# Fitting a helical minibinder to an RsaL-like HTH domain

How can a small protein cover a greasy surface while satisfying the polar groups around it? The target, an RsaL-like HTH domain-containing protein from Betaproteobacteria, posed this problem with a patch of leucines and prolines bordered by hydroxyls and charged side chains.

Target sequence: MTSNPMTAKPRKQPALRFKSGDDVSELRKKLGLNQTEFWNKLSVTQSGGSRYESGRSIPGPVRLLLHLTYGTEKQAGDLLDWLRQKE

Starting binder, 92 residues: MNDEEVFETLAEEDQKTLRRAIANAKAAGEEAKRSGSKKAYLAALRAGLIGAARNAELTVKYEKLGKTEQAEFLKRQEQRFYEAIEELLSSN

Co-folded model of the target and the binder:
């Protein structure tokens, strides 16, 4: 039923660009943004963002927001396409 | 306790944050349905994800406080945001 002539790639959620606070801190510094500038684009407070960069677990929806905001156009588009797919 | 009663046990600041997130997501969703524009749908997606993020952050807070019933309510609220996003994105 699900098989096709070639190994079909499963329609799975694309891997998120950012998994840890270290990943996020590194990007922010490369962009030359302070924590307020960076995190306020996601409606996250500077103090909340500081805690994420210091090792607090980043919740799933915040990781999605980071991906959509700071990922490449292709990364963001692939995630949006996955979210809009019909089953 | 029912969800309404559990909500009332949250800290006042947390109640305000959640009410604002719900109102913003509802308003953005209604505007997206009314206008049909891609920009409005993207704004609604963003507003819904912000709401989900607030619930996820508060879940961790209340788990650390040992307030399991509140944390479970917040998890259910987070799922409701995801469900609302799904409904919105499939409404075309």
């Amino acid at each position: 039923m699900t098989s096709n002539p070639m190994t079909a790639k499963p329609r799975k959620q694309p891997a998120l660009r950012f998994k840890s606070g270290d990943d996020v801190s590194e990007l922010r510094k490369k962009l030359g943004l302070n924590q307020t500038e960076f995190w306020n684009k996601l409606s996250v407070t500077q103090s909340g963002g500081s805690r994420y960069e210091s090792g607090r677990s980043i919740p799933g929806p915040v990781r999605l927001l980071l991906h959509l905001t700071y990922g490449t156009e292709k990364q963001a588009g692939d995630l949006l396409d996955w979210l809009r797919q019909k089953e | 306790m029912n969800d309404e009663e559990v909500f009332e046990t949250l800290a006042e600041e947390d109640q305000k944050t959640l009410r604002r997130a719900i109102a913003n997501a509802k308003a953005a969703g209604e505007e997206a349905k009314r206008s049909g524009s891609k920009k409005a749908y993207l704004a609604a997606l963003r507003a819904g994800l912000i709401g989900a993020a607030r619930n996820a952050e508060l879940t961790v807070k209340y788990e650390k406080l040992g307030k399991t019933e509140q944390a479970e309510f917040l998890k259910r609220q987070e799922q409701r945001f995801y469900e609302a996003i799904e409904e919105l994105l499939s409404s075309n």

The binder met the target mainly through its third helix, with help from its fourth. All structures and outcomes here are computed predictions, plausible but untested by experiment. Each design was built on, and compared with, the best design so far. Residues are the binder's unless assigned to the target.

## Design 1: V60E

V60, on helix 3, only grazed target R56. The predicted affinity improved, and V60E was kept. Glutamate formed a salt bridge with that arginine, which probably outweighed the loss of A52's contact with target P61 and E57's hydrogen bond to target Y52.

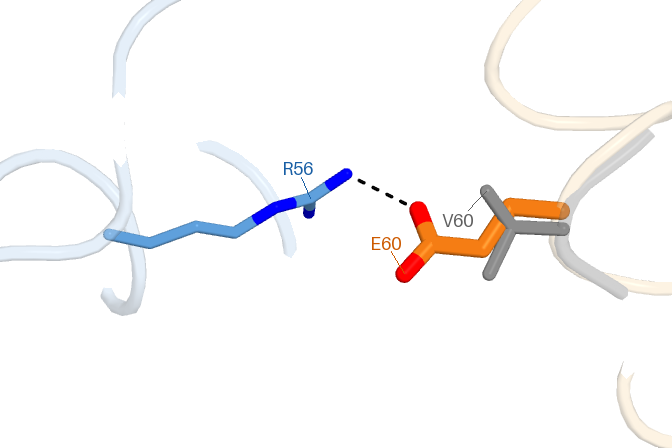
V60E beside target R56, with the old binder overlaid on the new pose (old side chain gray, new orange, target blue). The close-ups each come from a single predicted structure, whose polar contacts are dashed; the text follows the consensus of the predictions, so the two can differ.

## Design 2: K38Q, Y41I, R54N

On helix 3, K38 touched target G77 and L80 and paired with target D81, Y41 lay against target L80 and R84, and R54 hydrogen-bonded to target S43's backbone. The edits were modelled as strongly affinity-reducing. Q38 retained only target L80, I41 had no stable partner, and N54 merely brushed target S43. No single loss could be blamed.

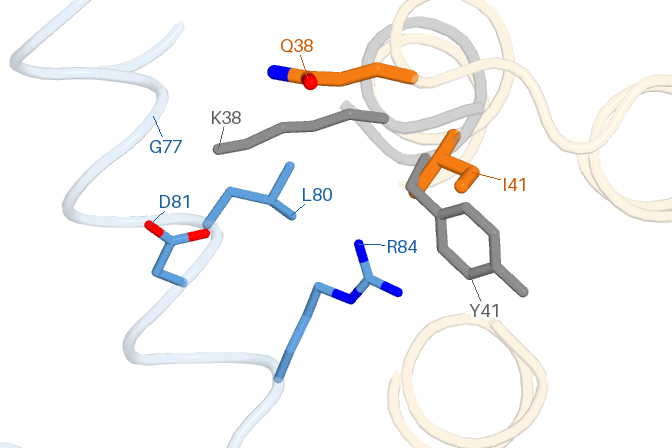
K38Q and Y41I with target G77, L80, D81 and R84.

## Design 3: L49G

L49, midway along helix 3, nestled among target P61, L64 and L65. L49G was expected to weaken the complex greatly. No reliable binding pose emerged. Glycine probably left the hydrophobic patch uncovered, and may have loosened the helix.

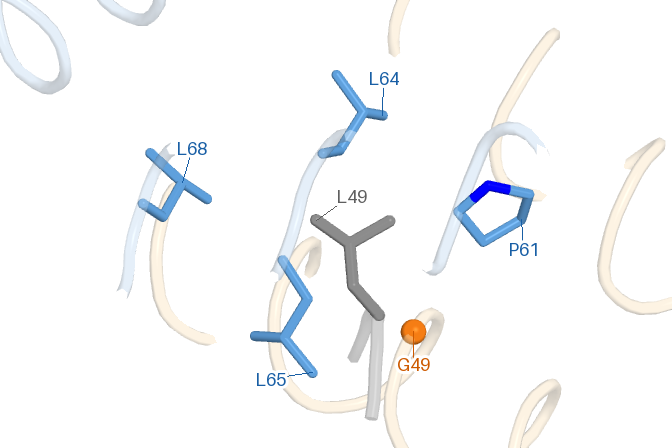
L49G with target P61, L64, L65 and L68.

## Design 4: L49W

The same leucine, facing target P61, L64 and L65, became tryptophan. Predicted affinity fell steeply, and the binder could not be placed with confidence. Hydrophobicity alone was apparently insufficient, as the double ring may have been too bulky.

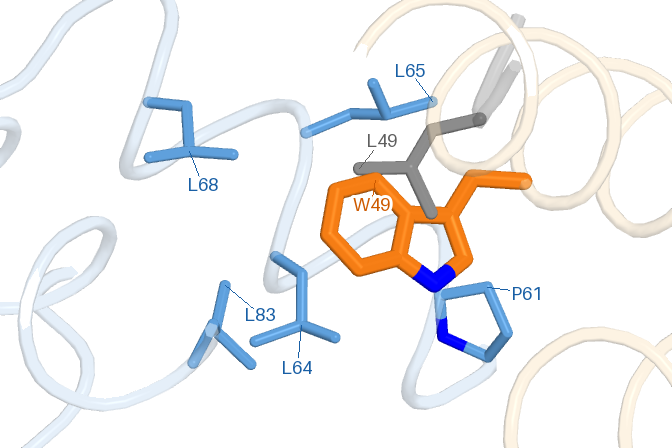
L49W among target P61, L64, L65, L68 and L83.

## Design 5: Y41E

Y41 rested against target L80 and R84. Its replacement was computed to be strongly affinity-reducing. E41 formed a salt bridge with target R84 but left target L80, and L89 lost its backbone hydrogen bond to target R84. The charge pair probably could not repay the lost aromatic packing.

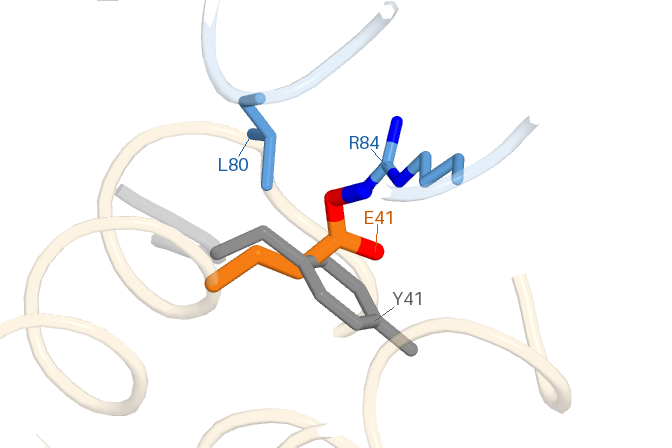
Y41E beside target L80 and R84.

## Design 6: K38Q, R46A, Y82F

K38 paired with target D81. R46, on helix 3, touched target L68 and hydrogen-bonded to target T69 and the backbone of target K41, while Y82, on helix 4, skimmed target P61. These edits were expected to weaken the complex severely. The pose became uncertain, perhaps partly because alanine cannot make arginine's side-chain hydrogen bonds.

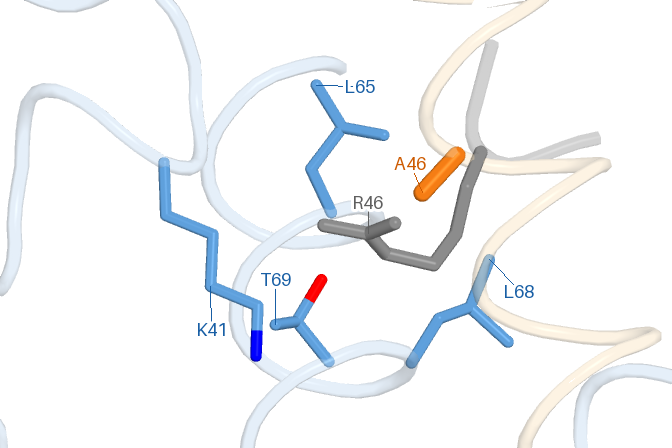
R46A with target K41, L65, L68 and T69.

## Design 7: A53E, R54Q, L89I

A53, on helix 3, lightly touched target V62 and L65, and R54 bonded to target S43. L89, on helix 4, leaned on target L83 and R84. Computed affinity declined sharply, with no dependable pose. Placing a charge beside nonpolar residues may have been costly, but A53E was not tested alone.

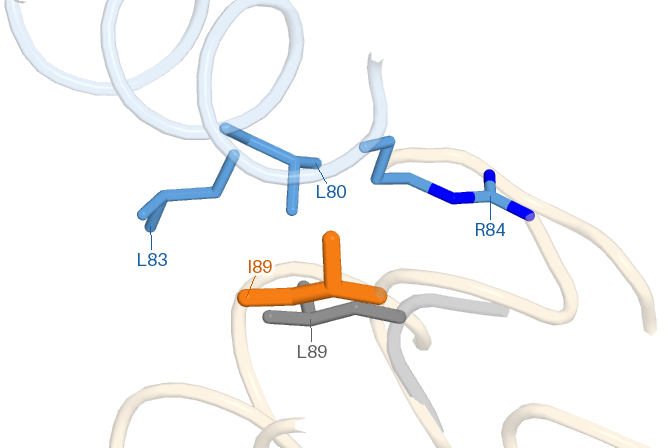
L89I, overlaid on the earlier design's pose, with target L80, L83 and R84.

## Design 8: A56I

A56, on helix 3, had no persistent target contact. The edit was modelled as strongly affinity-enhancing and joined V60E in the best design so far. I56 reached target P59 and P61, A52 regained target P61, and E57 hydrogen-bonded to target T45. The larger side chain probably filled space over the nonpolar proline rings.

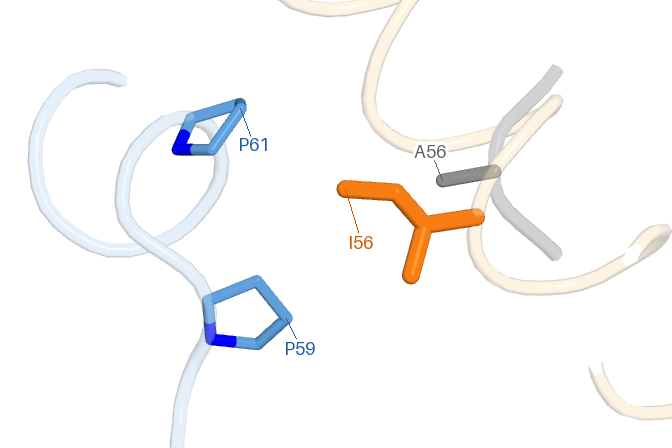
A56I beside target P59 and P61.

## Design 9: R46I

R46 hydrogen-bonded to target T69 and target K41's backbone. R46I was expected to leave the complex much weaker. Isoleucine touched target L68 but made neither bond, suggesting that this position needed long-reaching hydrogen-bond donors more than nonpolar surface.

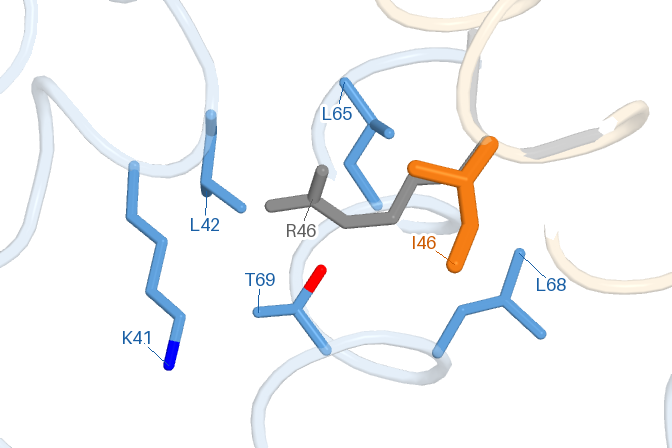
R46I with target K41, L42, L65, L68 and T69.

## Design 10: I22L, L42R, I50V

I22, on helix 2, had no lasting target contact. On helix 3, L42 covered target A76 and L80, and I50 met target S43 and L65. Predicted affinity dropped far below the best design so far. L22 remained unengaged and V50 kept both partners, but R42 lost target A76. Charge on a nonpolar surface was a plausible, though unisolated, cause.

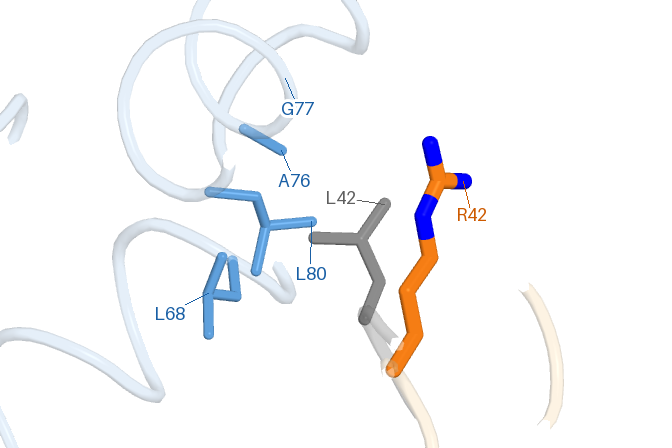
L42R with target L68, A76, G77 and L80.

## Design 11: K38M

K38 lay across target G77 and L80 and formed a salt bridge with target D81. The edit was computed to be strongly affinity-reducing, and no trustworthy pose resulted. A nonpolar tip may have suited the aspartate's surroundings poorly, although there were no reliable contacts to confirm this.

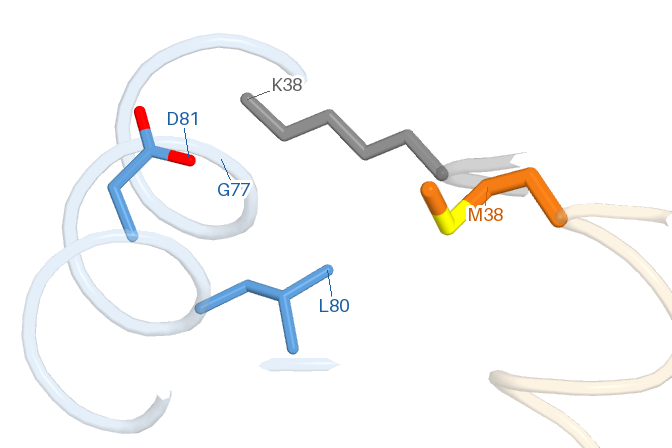
K38M near target G77, L80 and D81.

## Design 12: L42N, R46K, L89P

L42 touched target A76 and L80, R46 bonded to target K41 and T69, and L89 met target L83 and R84. The trio was expected to weaken the complex greatly. N42 kept only target L80, K46 just grazed target L65, and P89 disengaged. Lost packing, lost hydrogen bonds and proline's tendency to break helices could all have contributed.

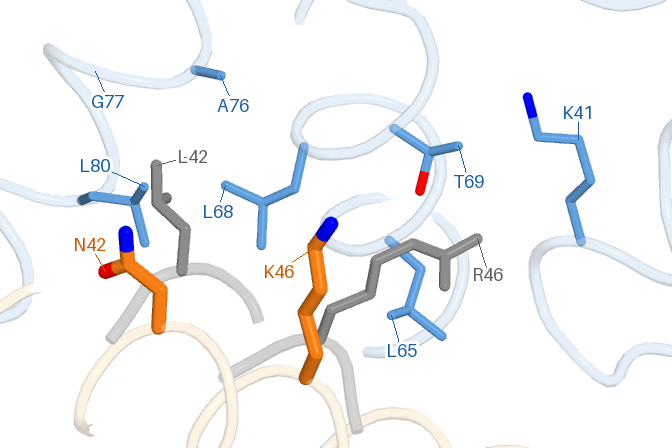
R46K and L42N with target K41, L65, T69, A76 and L80.

## Design 13: K16A, R54Q, L88V

K16 on helix 2 and L88 on helix 4 lacked stable target contacts, while R54 hydrogen-bonded to target S43's backbone. Predicted affinity rose, and all three edits were carried forward. Q54 only brushed target S43, and A16 and V88 gained no partners, so the contacts did not explain the improvement.

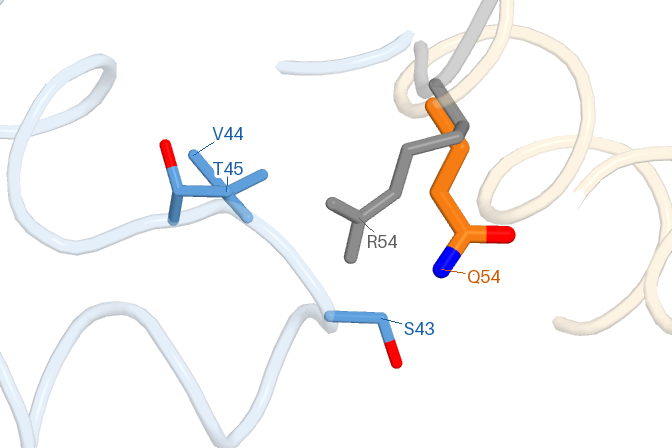
R54Q beside target S43, V44 and T45.

## Design 14: K38T, L49Y, E60W

K38 paired with target D81, L49 sat among target P61, L64 and L65, and E60 formed salt bridges with target R51 and R56. The combination was modelled as affinity-reducing. T38 scarcely reached target L80, Y49 kept leucine's partners, and W60 lay against target Y52, R56 and P59. The new packing may not have offset the lost salt bridges and E57's lost hydrogen bonds to target T45.

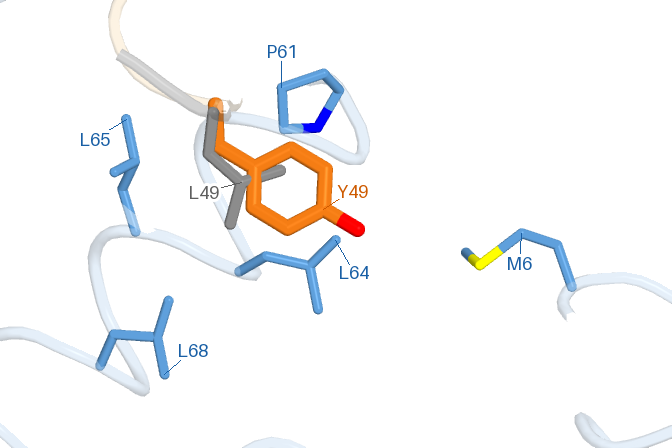
L49Y with target M6, P61, L64, L65 and L68.

## Design 15: Y41E

Y41 still contacted target L80 and R84 when this edit was repeated on the updated binder. It was again expected to weaken the complex, though less drastically. E41 once more paired with target R84 and abandoned target L80, supporting the inference that the ring's packing mattered.

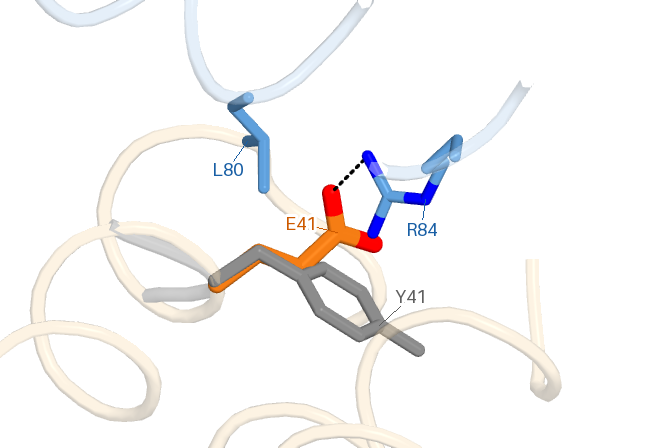
Y41E with target L80 and R84.

## Design 16: L45F

L45, on helix 3, contacted target L68 and L83. Predicted affinity stayed about level, so leucine was retained. F45 kept both partners and added target L80. There seemed to be room for a ring, but an extra contact need not bring a net benefit.

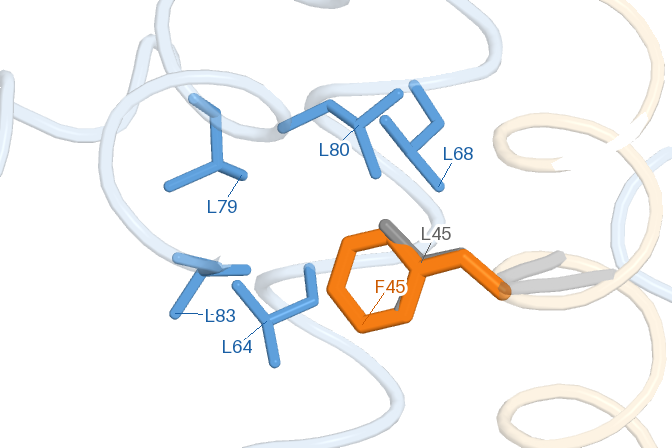
L45F among target L64, L68, L79, L80 and L83.

## Design 17: K38N

K38 touched target G77 and L80 and paired with target D81. The edit was computed to be roughly affinity-neutral and was not adopted. N38 kept only target L80, while Y41 gained a hydrogen bond to target R84. The salt bridge thus appeared dispensable here. Asparagine's polarity might explain the contrast with methionine, although the parent designs also differed.

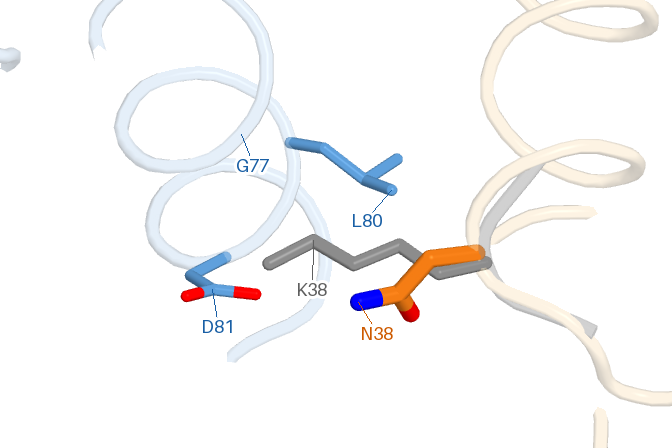
K38N near target G77, L80 and D81.

## Design 18: I50V

I50 rested on target S43 and L65. I50V alone was expected to leave the complex essentially unchanged, and isoleucine stayed. Valine preserved both contacts with one carbon fewer, suggesting that design 10 had suffered from its other edits.

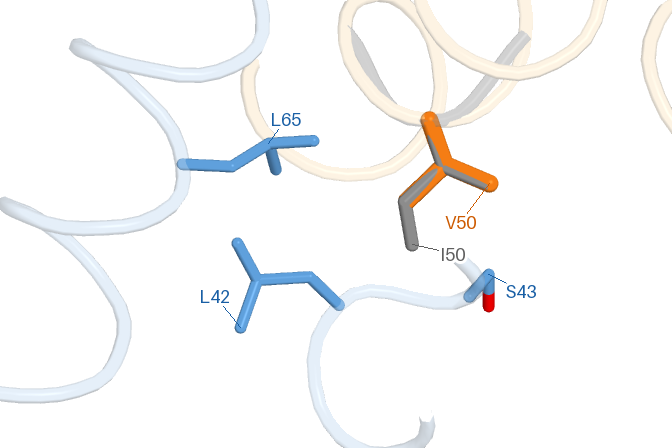
I50V with target L42, S43 and L65.

## Design 19: K64Y

K64, late in helix 3, had no consistent target partner. Predicted affinity hardly departed from the best design so far, and lysine was kept. Tyrosine found no partner either, probably because the position lay beyond the interface.

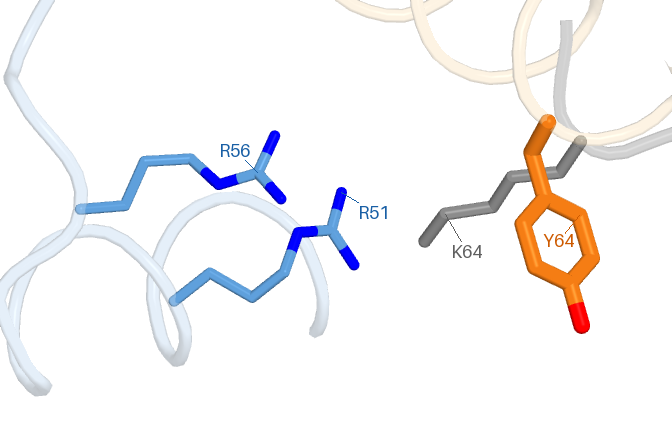
K64Y with target R51 and R56.

## What this target wants from a binder

Design 13 was the best overall, with predicted binding far better than the start. It carried K16A, R54Q, A56I, V60E and L88V.

Final sequence: MNDEEVFETLAEEDQATLRRAIANAKAAGEEAKRSGSKKAYLAALRAGLIGAAQNIELTEKYEKLGKTEQAEFLKRQEQRFYEAIEEVLSSN

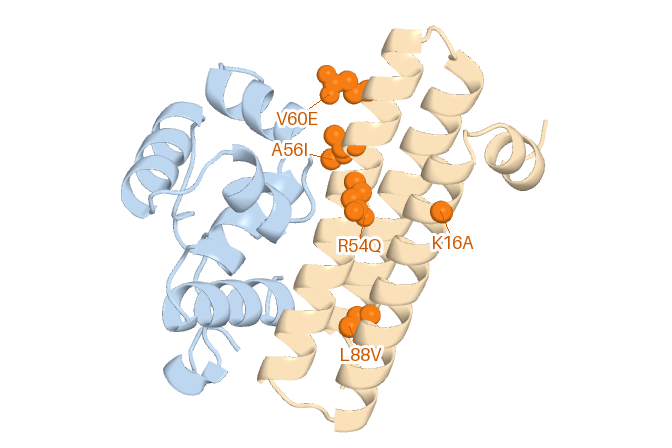
The final complex, with the target pale blue, the binder pale orange and side chains that differ from the start as orange spheres.

The predictions favored a fitted hydrophobic stripe along helix 3. Y41 and L42 covered target L80, L45 met target L68 and L83, L49 sat among target P61, L64 and L65, and I56 reached target P59 and P61. L89 extended this surface from helix 4. Position 56 preferred isoleucine to alanine, while position 45 tolerated phenylalanine and position 50 valine.

Around that stripe, the predictions favored well-placed polar groups: arginine at 46 for target T69 and target K41's backbone, and glutamate at 60 for target R51 and R56. E57 bonded to target T45 but was never varied. Position 38 accepted lysine or asparagine.

They disfavored glycine or tryptophan at 49, isoleucine at 46, methionine at 38 and glutamate at 41. A new salt bridge appeared to help where it replaced a marginal contact, as at 60, but not where it displaced good packing, as at 41.